The target is the small nuclear ribonucleoprotein Prp3 C-terminal domain-containing protein from Protostomia.

Target sequence: MGVHVAVYRVKDLFECASAKFKVEANASQLHMTGTVALHRGCCVVVVEGGPKQHAKYKRLMLHRIKWEEDMVKDADGSDVPNSCSLVWEGTVQQRAFGDMKFKVFAIEKQARAHFQSHRVEQYWDLAYSGAVLSQAD

Starting minibinder: MSLLATLRFVYRGRPVTEADLRDPGSPRGRELRRAARAGRRFLARIRSASPEELREIARRYPGSPEIAARILIAYYVAEAERRQRAAR

This is the structural model for those sequences.
Amino acid sequence: MGVHVAVYRVKDLFECASAKFKVEANASQLHMTGTVALHRGCCVVVVEGGPKQHAKYKRLMLHRIKWEEDMVKDADGSDVPNSCSLVWEGTVQQRAFGDMKFKVFAIEKQARAHFQSHRVEQYWDLAYSGAVLSQAD
Amino acid sequence: MSLLATLRFVYRGRPVTEADLRDPGSPRGRELRRAARAGRRFLARIRSASPEELREIARRYPGSPEIAARILIAYYVAEAERRQRAAR
Repeated sequence: MGVHVAVYRVKDLFECASAKFKVEANASQLHMTGTVALHRGCCVVVVEGGPKQHAKYKRLMLHRIKWEEDMVKDADGSDVPNSCSLVWEGTVQQRAFGDMKFKVFAIEKQARAHFQSHRVEQYWDLAYSGAVLSQAD
Repeated sequence: MSLLATLRFVYRGRPVTEADLRDPGSPRGRELRRAARAGRRFLARIRSASPEELREIARRYPGSPEIAARILIAYYVAEAERRQRAAR
């Protein structure tokens, strides 16, 4: 048995206090570990835990939070609907993170280094490449 | 457990299996390694790109599922190769 991991990309989680609260509070209440990396145009939420907890967290991220009801700034300053997508899920042998903390990175390389220092840079790469490819939206 | 333990990934109409990822000599194994190299090249490009270059990339490849798949394959191939080295 391993640790189930889910990686979500959120277009903007800088100014959405209600969403930020729900993201952290639900991870804590479900006893999930993880991280939140805030970068303009590409915010990443990683949660680690059991399958039952992941089912509840997925409902939160993809259905209960109505991301598209908020207009946010894209990386180039355009107003677009907010969004959240599940970019990867899988099972790993060990947790990479502790209790969920929000970290802000002005520079993409610093955001990637955060994940690299935990030996999970693929989480960032999958999310960021998707953010780059969807900038025109 | 590893990235490969729950592999449920289809690429170009066929399942991606651990056997394919570990076999560089088969047609499918070669195809996956080509995809992996392309994924790694794309990651390197976006990491070194200026903001203007990133906008051009987005215009040329809007929402490309193929590029996302290649990046994922790159990590799966790397994991499979790592496991083979550890088993020797």

All complexes are modeled, so structures and binding outcomes alike are predictions rather than measurements.

## Step 1

What does L7Q do to a binder loop residue with no steady target contact? The design is predicted to bind better and becomes the incumbent, the best so far. Q7 only grazes target E89, while binder M1 gains contact with target Q122. Glutamine may suit this polar edge better than leucine.

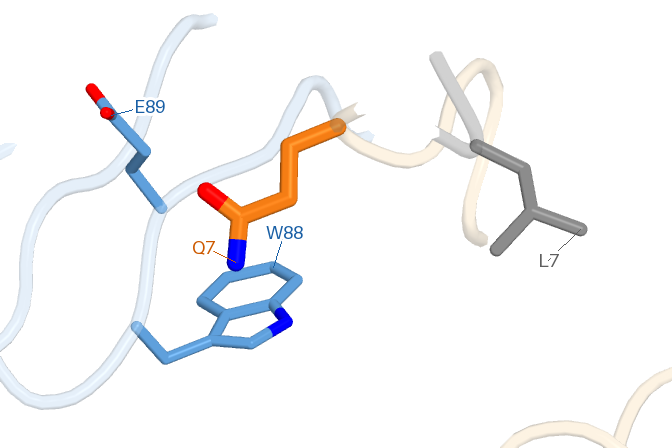
L7Q near target W88 and E89, with the old side chain gray, the new one orange and target residues blue. Here and below, any dashes link polar atoms that lie close in one sampled model; the text follows the consensus of the predictions, so the two can differ.

## Step 2

Binder I71, in helix 4, rests against target L126; how does I71W fare? Predicted binding is far weaker, and the incumbent stays. The model cannot place the binder with confidence, perhaps because tryptophan is too bulky here.

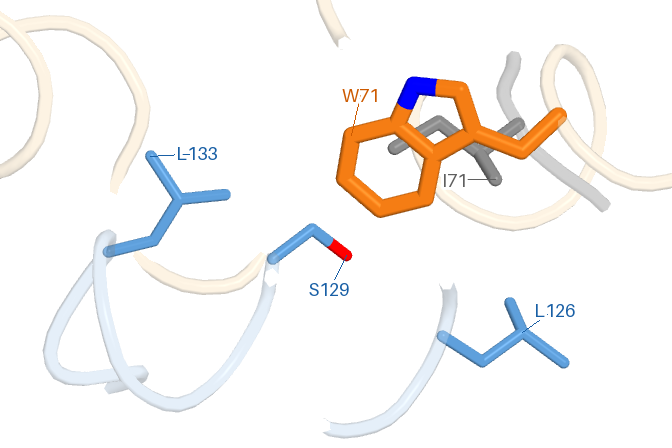
I71W with target L126, S129 and L133.

## Step 3

In binder helix 4, A68 brushes target L126, while Y75 contacts target Q122 and hydrogen-bonds to D125. What follows from A68P with Y75H? The pair is predicted to strengthen binding and is kept. P68 still only brushes L126, but H75 hydrogen-bonds to Q122. The binder shifts, its R47 gaining a salt bridge to target E108 and its T6 a hydrogen bond to the target's T91 backbone, while two other hydrogen bonds disappear. The new seating may help, though neither change can be credited alone.

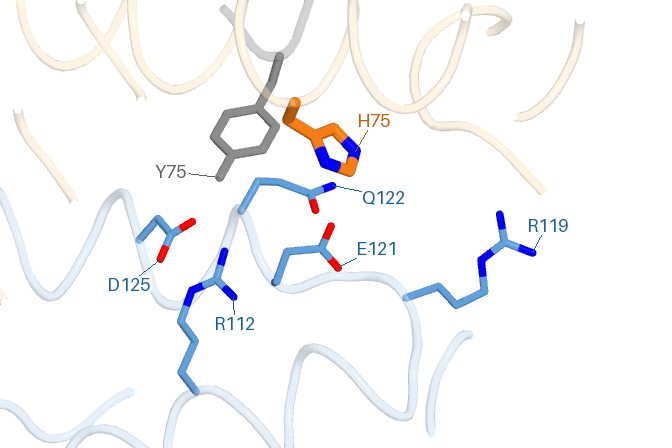
Y75H with target E121, Q122 and D125.

## Step 4

Binder loop residue L3 touches target V92, and T6 hydrogen-bonds to target T91. What about L3P with T6R? Predicted binding is about the same, so neither is kept. Both positions lose steady contact, possibly offset by a new salt bridge from binder R55 to target D76.

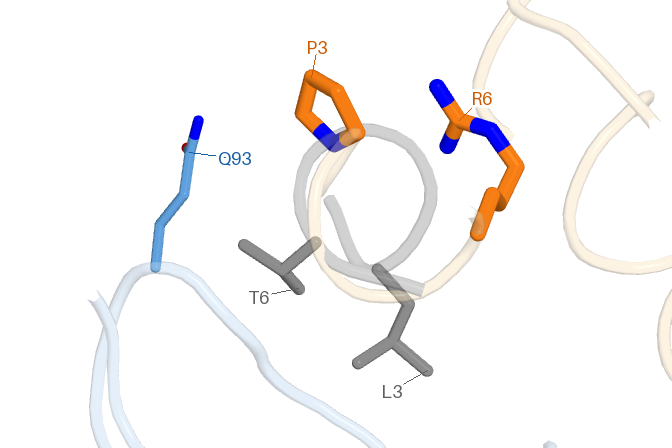
L3P and T6R near target Q93.

## Step 5

Binder I71 now lies against target D125 and L126; what does I71V do? It is expected to reduce affinity and is dropped. Valine retains only L126, the binder shifts, and its H75 loses the hydrogen bond to target Q122. Given the tryptophan result, this site seems to need isoleucine's intermediate size.

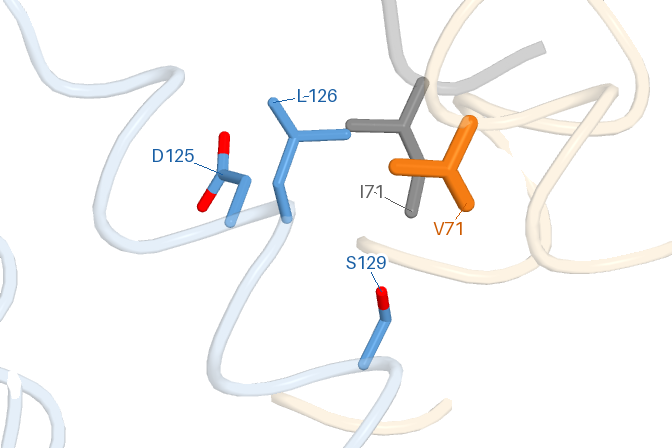
I71V with target D125, L126 and S129.

## Step 6

The binder's first residue touches target Q93; does M1F matter? Predicted binding hardly changes, and the incumbent stands. F1 makes no steady contact and binder T6 loses its hydrogen bond, suggesting that these loop contacts contribute little.

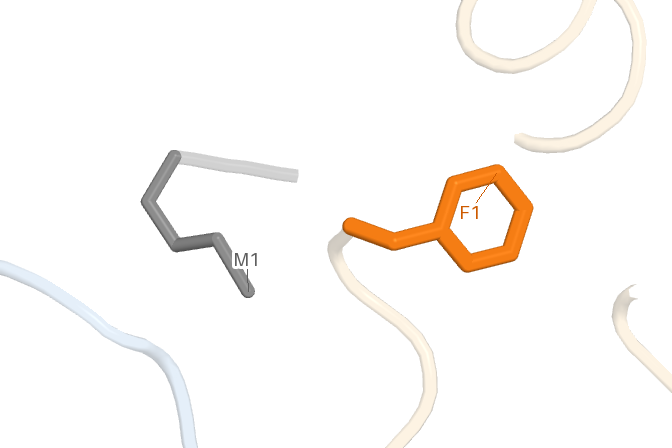
M1F, with no target residue near enough to draw.

## Step 7

Binder A58, in helix 3, contacts target L133, and P68 skims target L126. How do A58L and P68N compare? They are level with the incumbent by the score and are set aside. L58 adds target A136 and N68 settles against L126, but binder I46 and I67 lose target Y128 and L133, respectively. Gains and losses may cancel.

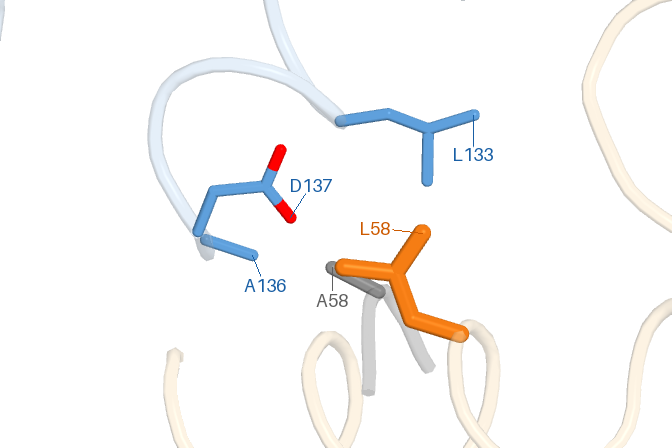
A58L with target L133, A136 and D137.

## Step 8

In binder helix 4, I67 meets target L133, and L72 meets target W88 and L126. What happens with I67K and L72E? The design is predicted to bind far worse and is discarded. K67 still touches L133, but E72 loses W88 and the binder shifts. Placing charges against these hydrophobic residues is probably costly, though the blame cannot be divided.

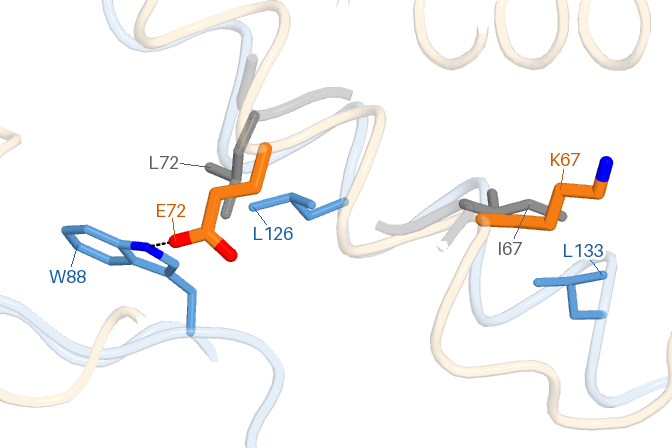
I67K and L72E with target W88, L126 and L133.

## Step 9

Binder loop residue A5 grazes target Q93, while L54 in helix 3 rests on target V132. What comes of A5L with L54R? This design is superior by the score and becomes the incumbent. L5 has no steady contact, R54 keeps V132, and binder R55 gains a salt bridge to target D76, although binder E79 loses one to target R119. Arginine may cover V132 with its hydrocarbon stem while leaving its charge in water, but the two changes are not separated here.

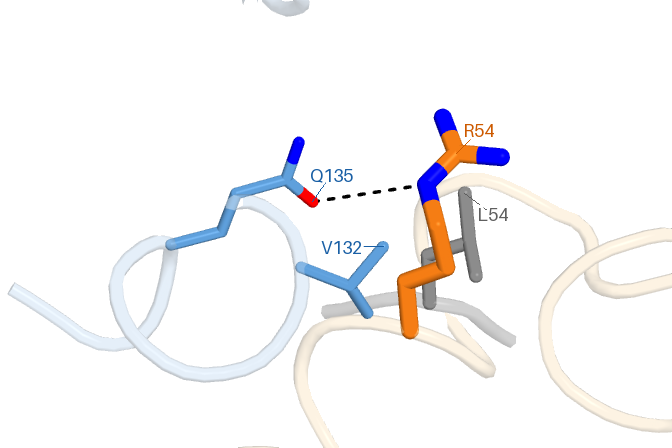
L54R with target V132 and Q135.

## Step 10

Binder P68 has only a glancing contact with target L126; what does P68Y bring? It is predicted to weaken binding greatly and is rejected. Tyrosine reaches target S129, G130 and L133, while binder I46 loses target Y128 and T6 loses target V92 and Q93. The ring probably crowds a gap that accommodates alanine, proline or asparagine.

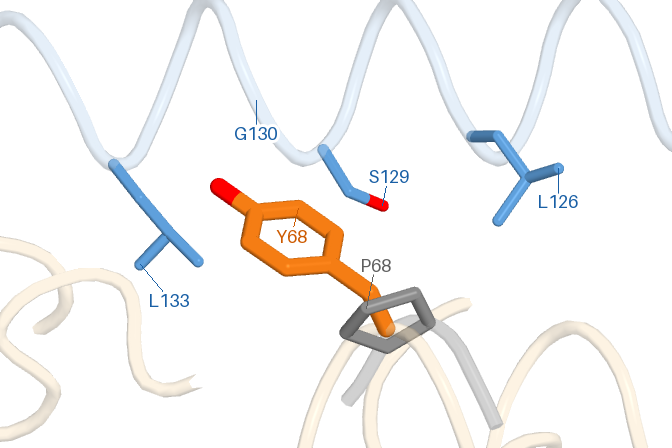
P68Y with target L126, S129, G130 and L133.

## Step 11

Binder R54 lies on target V132; what is the effect of R54M? Predicted binding is weaker, so arginine stays. Methionine also touches V132, while binder H75 switches its hydrogen bond from target Q122 to D125. Covering V132 seems insufficient, and positive charge may matter too.

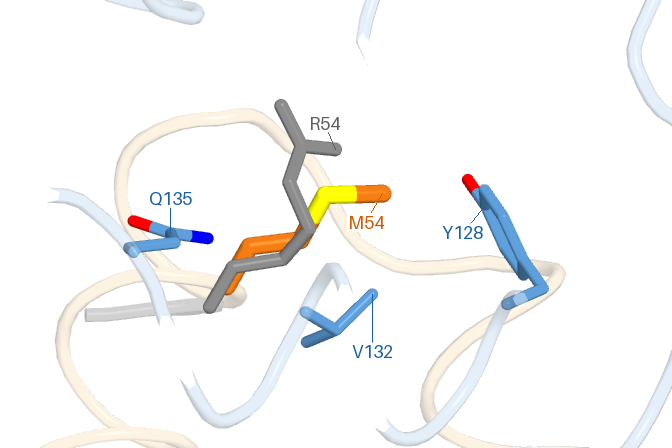
R54M with target Y128, V132 and Q135.

## Step 12

Binder R47, in helix 2, forms salt bridges with target E108 and D125 despite nearby target R112, and binder R55 pairs with target D76. How do R47H and R55M fare? Together they are expected to reduce affinity and are not kept. H47 touches target R112 and Y128, and M55 touches target Q135. Losing the salt bridges at both positions is the likely cost.

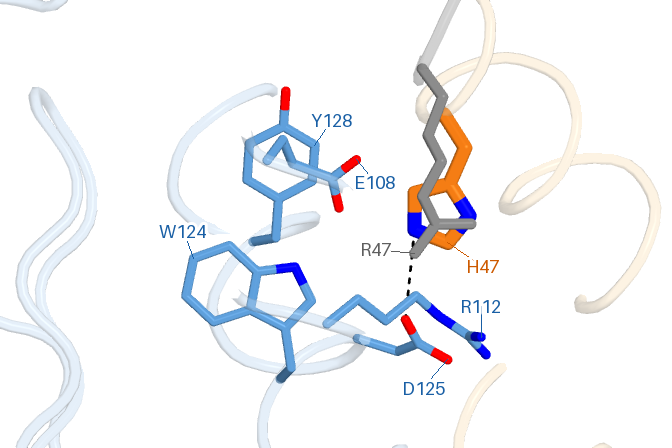
R47H with target E108, R112, D125 and Y128.

## Step 13

With binder R47 bridging target E108 and D125, and L72 against target W88 and L126, what do R47Q and L72H do? Predicted binding is much weaker, and the incumbent remains. Q47 scarcely reaches its partners, whereas H72 keeps both of leucine's. Lost charge pairing, a polar ring on a hydrophobic patch, or both could be responsible.

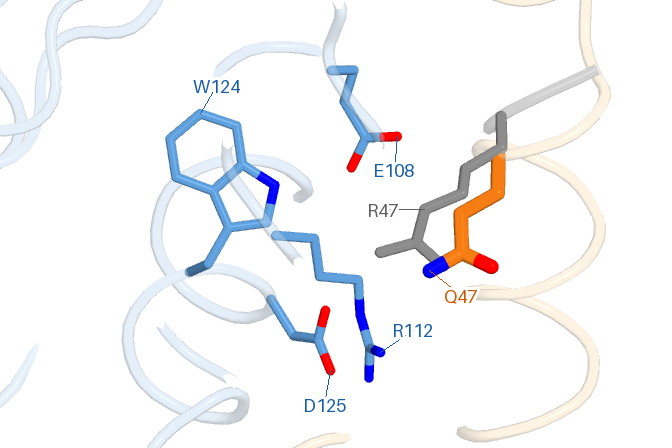
R47Q with target E108, R112 and D125.

## Step 14

Binder L43, in helix 2, touches target D125, and H75 hydrogen-bonds to target Q122. What about L43V with H75L? The pair is far inferior by the score and is dropped. V43 keeps D125, and L75 contacts target W88 and Q122 but cannot form histidine's hydrogen bond. The binder shifts and its T6 loses its contacts, so either change may have unsettled the fit.

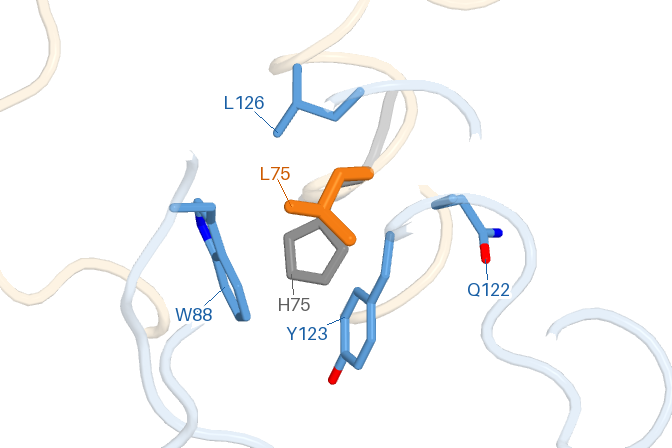
H75L with target W88, Q122, Y123 and L126.

## Step 15

Binder R47 pairs with target E108 and D125, while I67 contacts target L133. What results from R47M with I67V? The design is predicted to bind worse and is set aside. M47 merely touches E108, and V67 retains L133. The missing salt bridges are again a plausible cause, although valine's smaller size may contribute.

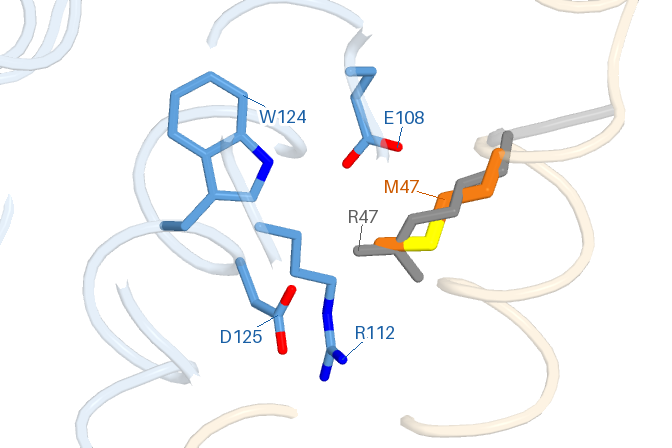
R47M with target E108, R112 and D125.

## Step 16

Binder R54 covers target V132, and R55 pairs with target D76; how do R54E and R55K compare? They are predicted to weaken binding, so both arginines stay. E54 keeps V132 and adds a hydrogen bond to target Q135, while K55 preserves the salt bridge. The contacts do not explain the decline, though it fits a preference for positive charge at binder position 54.

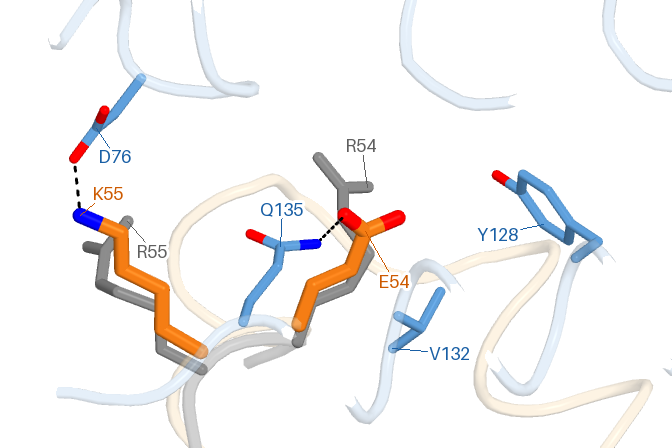
R54E and R55K with target D76, V132 and Q135.

## Step 17

Binder A58 now sits against target L133 and A136; what does A58F do? It is expected to reduce affinity sharply and is rejected. The binder shifts, and F58 meets target S129 and G130 instead. Since leucine was tolerated alongside P68N, the larger, rigid ring probably does not fit.

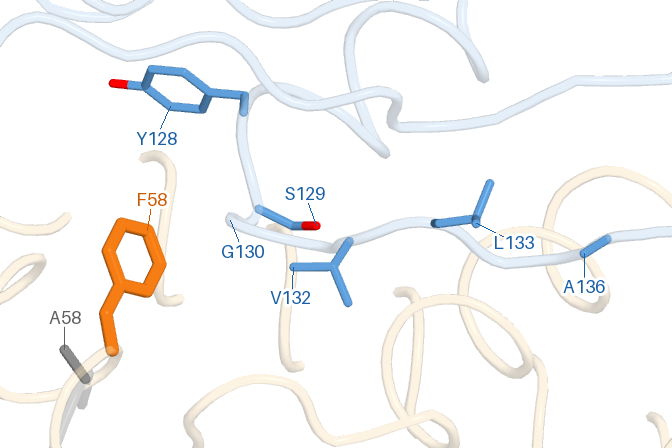
A58F with target S129, G130, L133 and A136.

## Step 18

Binder loop residue S2 brushes target Q93, and A58 contacts target L133 and A136. What happens when S2L accompanies A58F? The design is predicted to bind much worse than the incumbent, and neither change is kept. L2 has no steady contact, and F58 again lands on target S129 and G130 as the binder shifts. A58F alone seems enough to explain the drop.

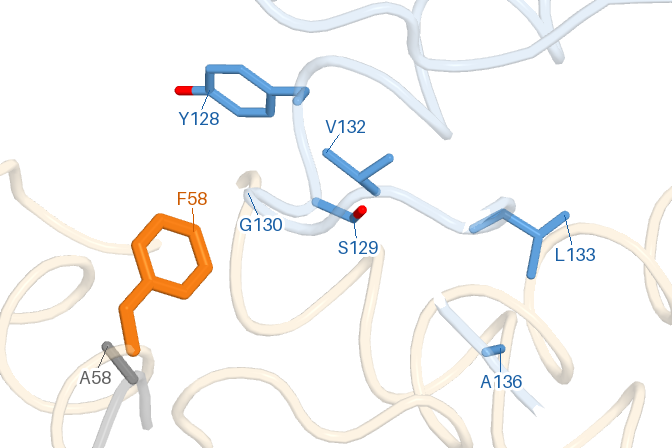
A58F with target Y128, S129, G130 and L133.

## Step 19

Binder P51, in helix 3, only skims target D76; how does P51Y fare? Predicted binding is weaker, so proline stays. Tyrosine makes no closer contact, binder R55 loses its salt bridge to D76, and binder H75 trades its hydrogen bond to target Q122 for one to D125. The ring may disturb the neighboring charge pair.

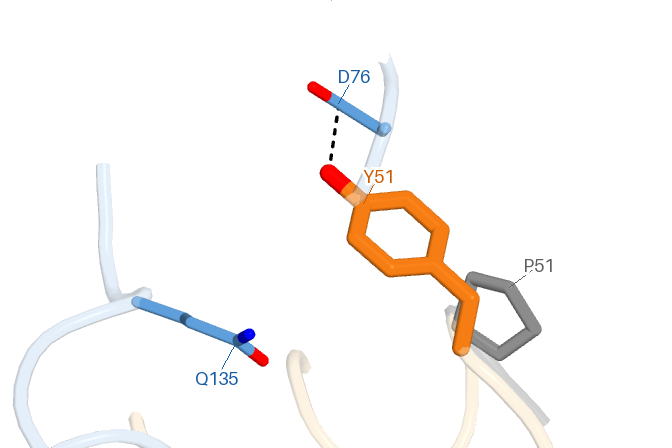
P51Y with target D76 and Q135.

## The best design

The incumbent from step 9 is best overall, carrying L7Q, A68P, Y75H, A5L and L54R. Its interface is confidently modeled, and it is predicted to bind far better than the starting design.

Final sequence: MSLLLTQRFVYRGRPVTEADLRDPGSPRGRELRRAARAGRRFLARIRSASPEERREIARRYPGSPEIPARILIAHYVAEAERRQRAAR

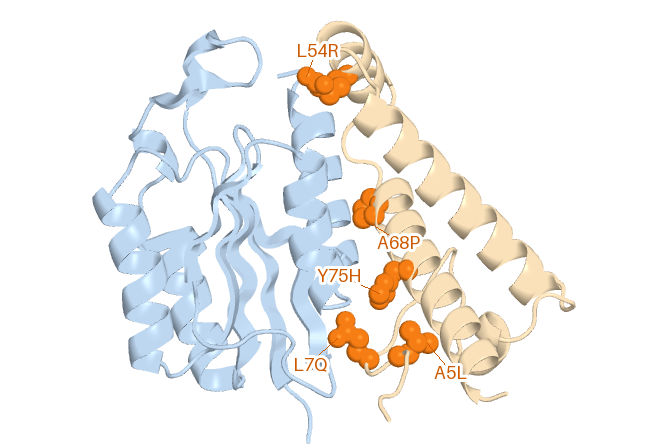
The whole final complex, with the target pale blue, the binder pale orange and side chains that differ from the start as orange spheres.

## What this target wants

The predictions favor close hydrophobic packing along the target helix bearing L126, V132 and L133. Binder F42, I46, A58, I67, I71 and L72 supply it, with L72 also reaching target W88. Isoleucine is preferred at binder position 71, and small to medium side chains suit 58 and 68.

Around this core, the models favor binder R47 between target E108 and D125, a positive residue at binder 55 facing target D76, R54 over target V132, and H75 hydrogen-bonded to target Q122. Much of this evidence comes from paired changes. The binder's N-terminal loop appears more forgiving, though glutamine is favored over leucine at 7.

The predictions argue against aromatic rings at binder positions 51, 58, 68 and 71, against introducing charges at 67 and 72 together, and against giving up the salt bridges of R47.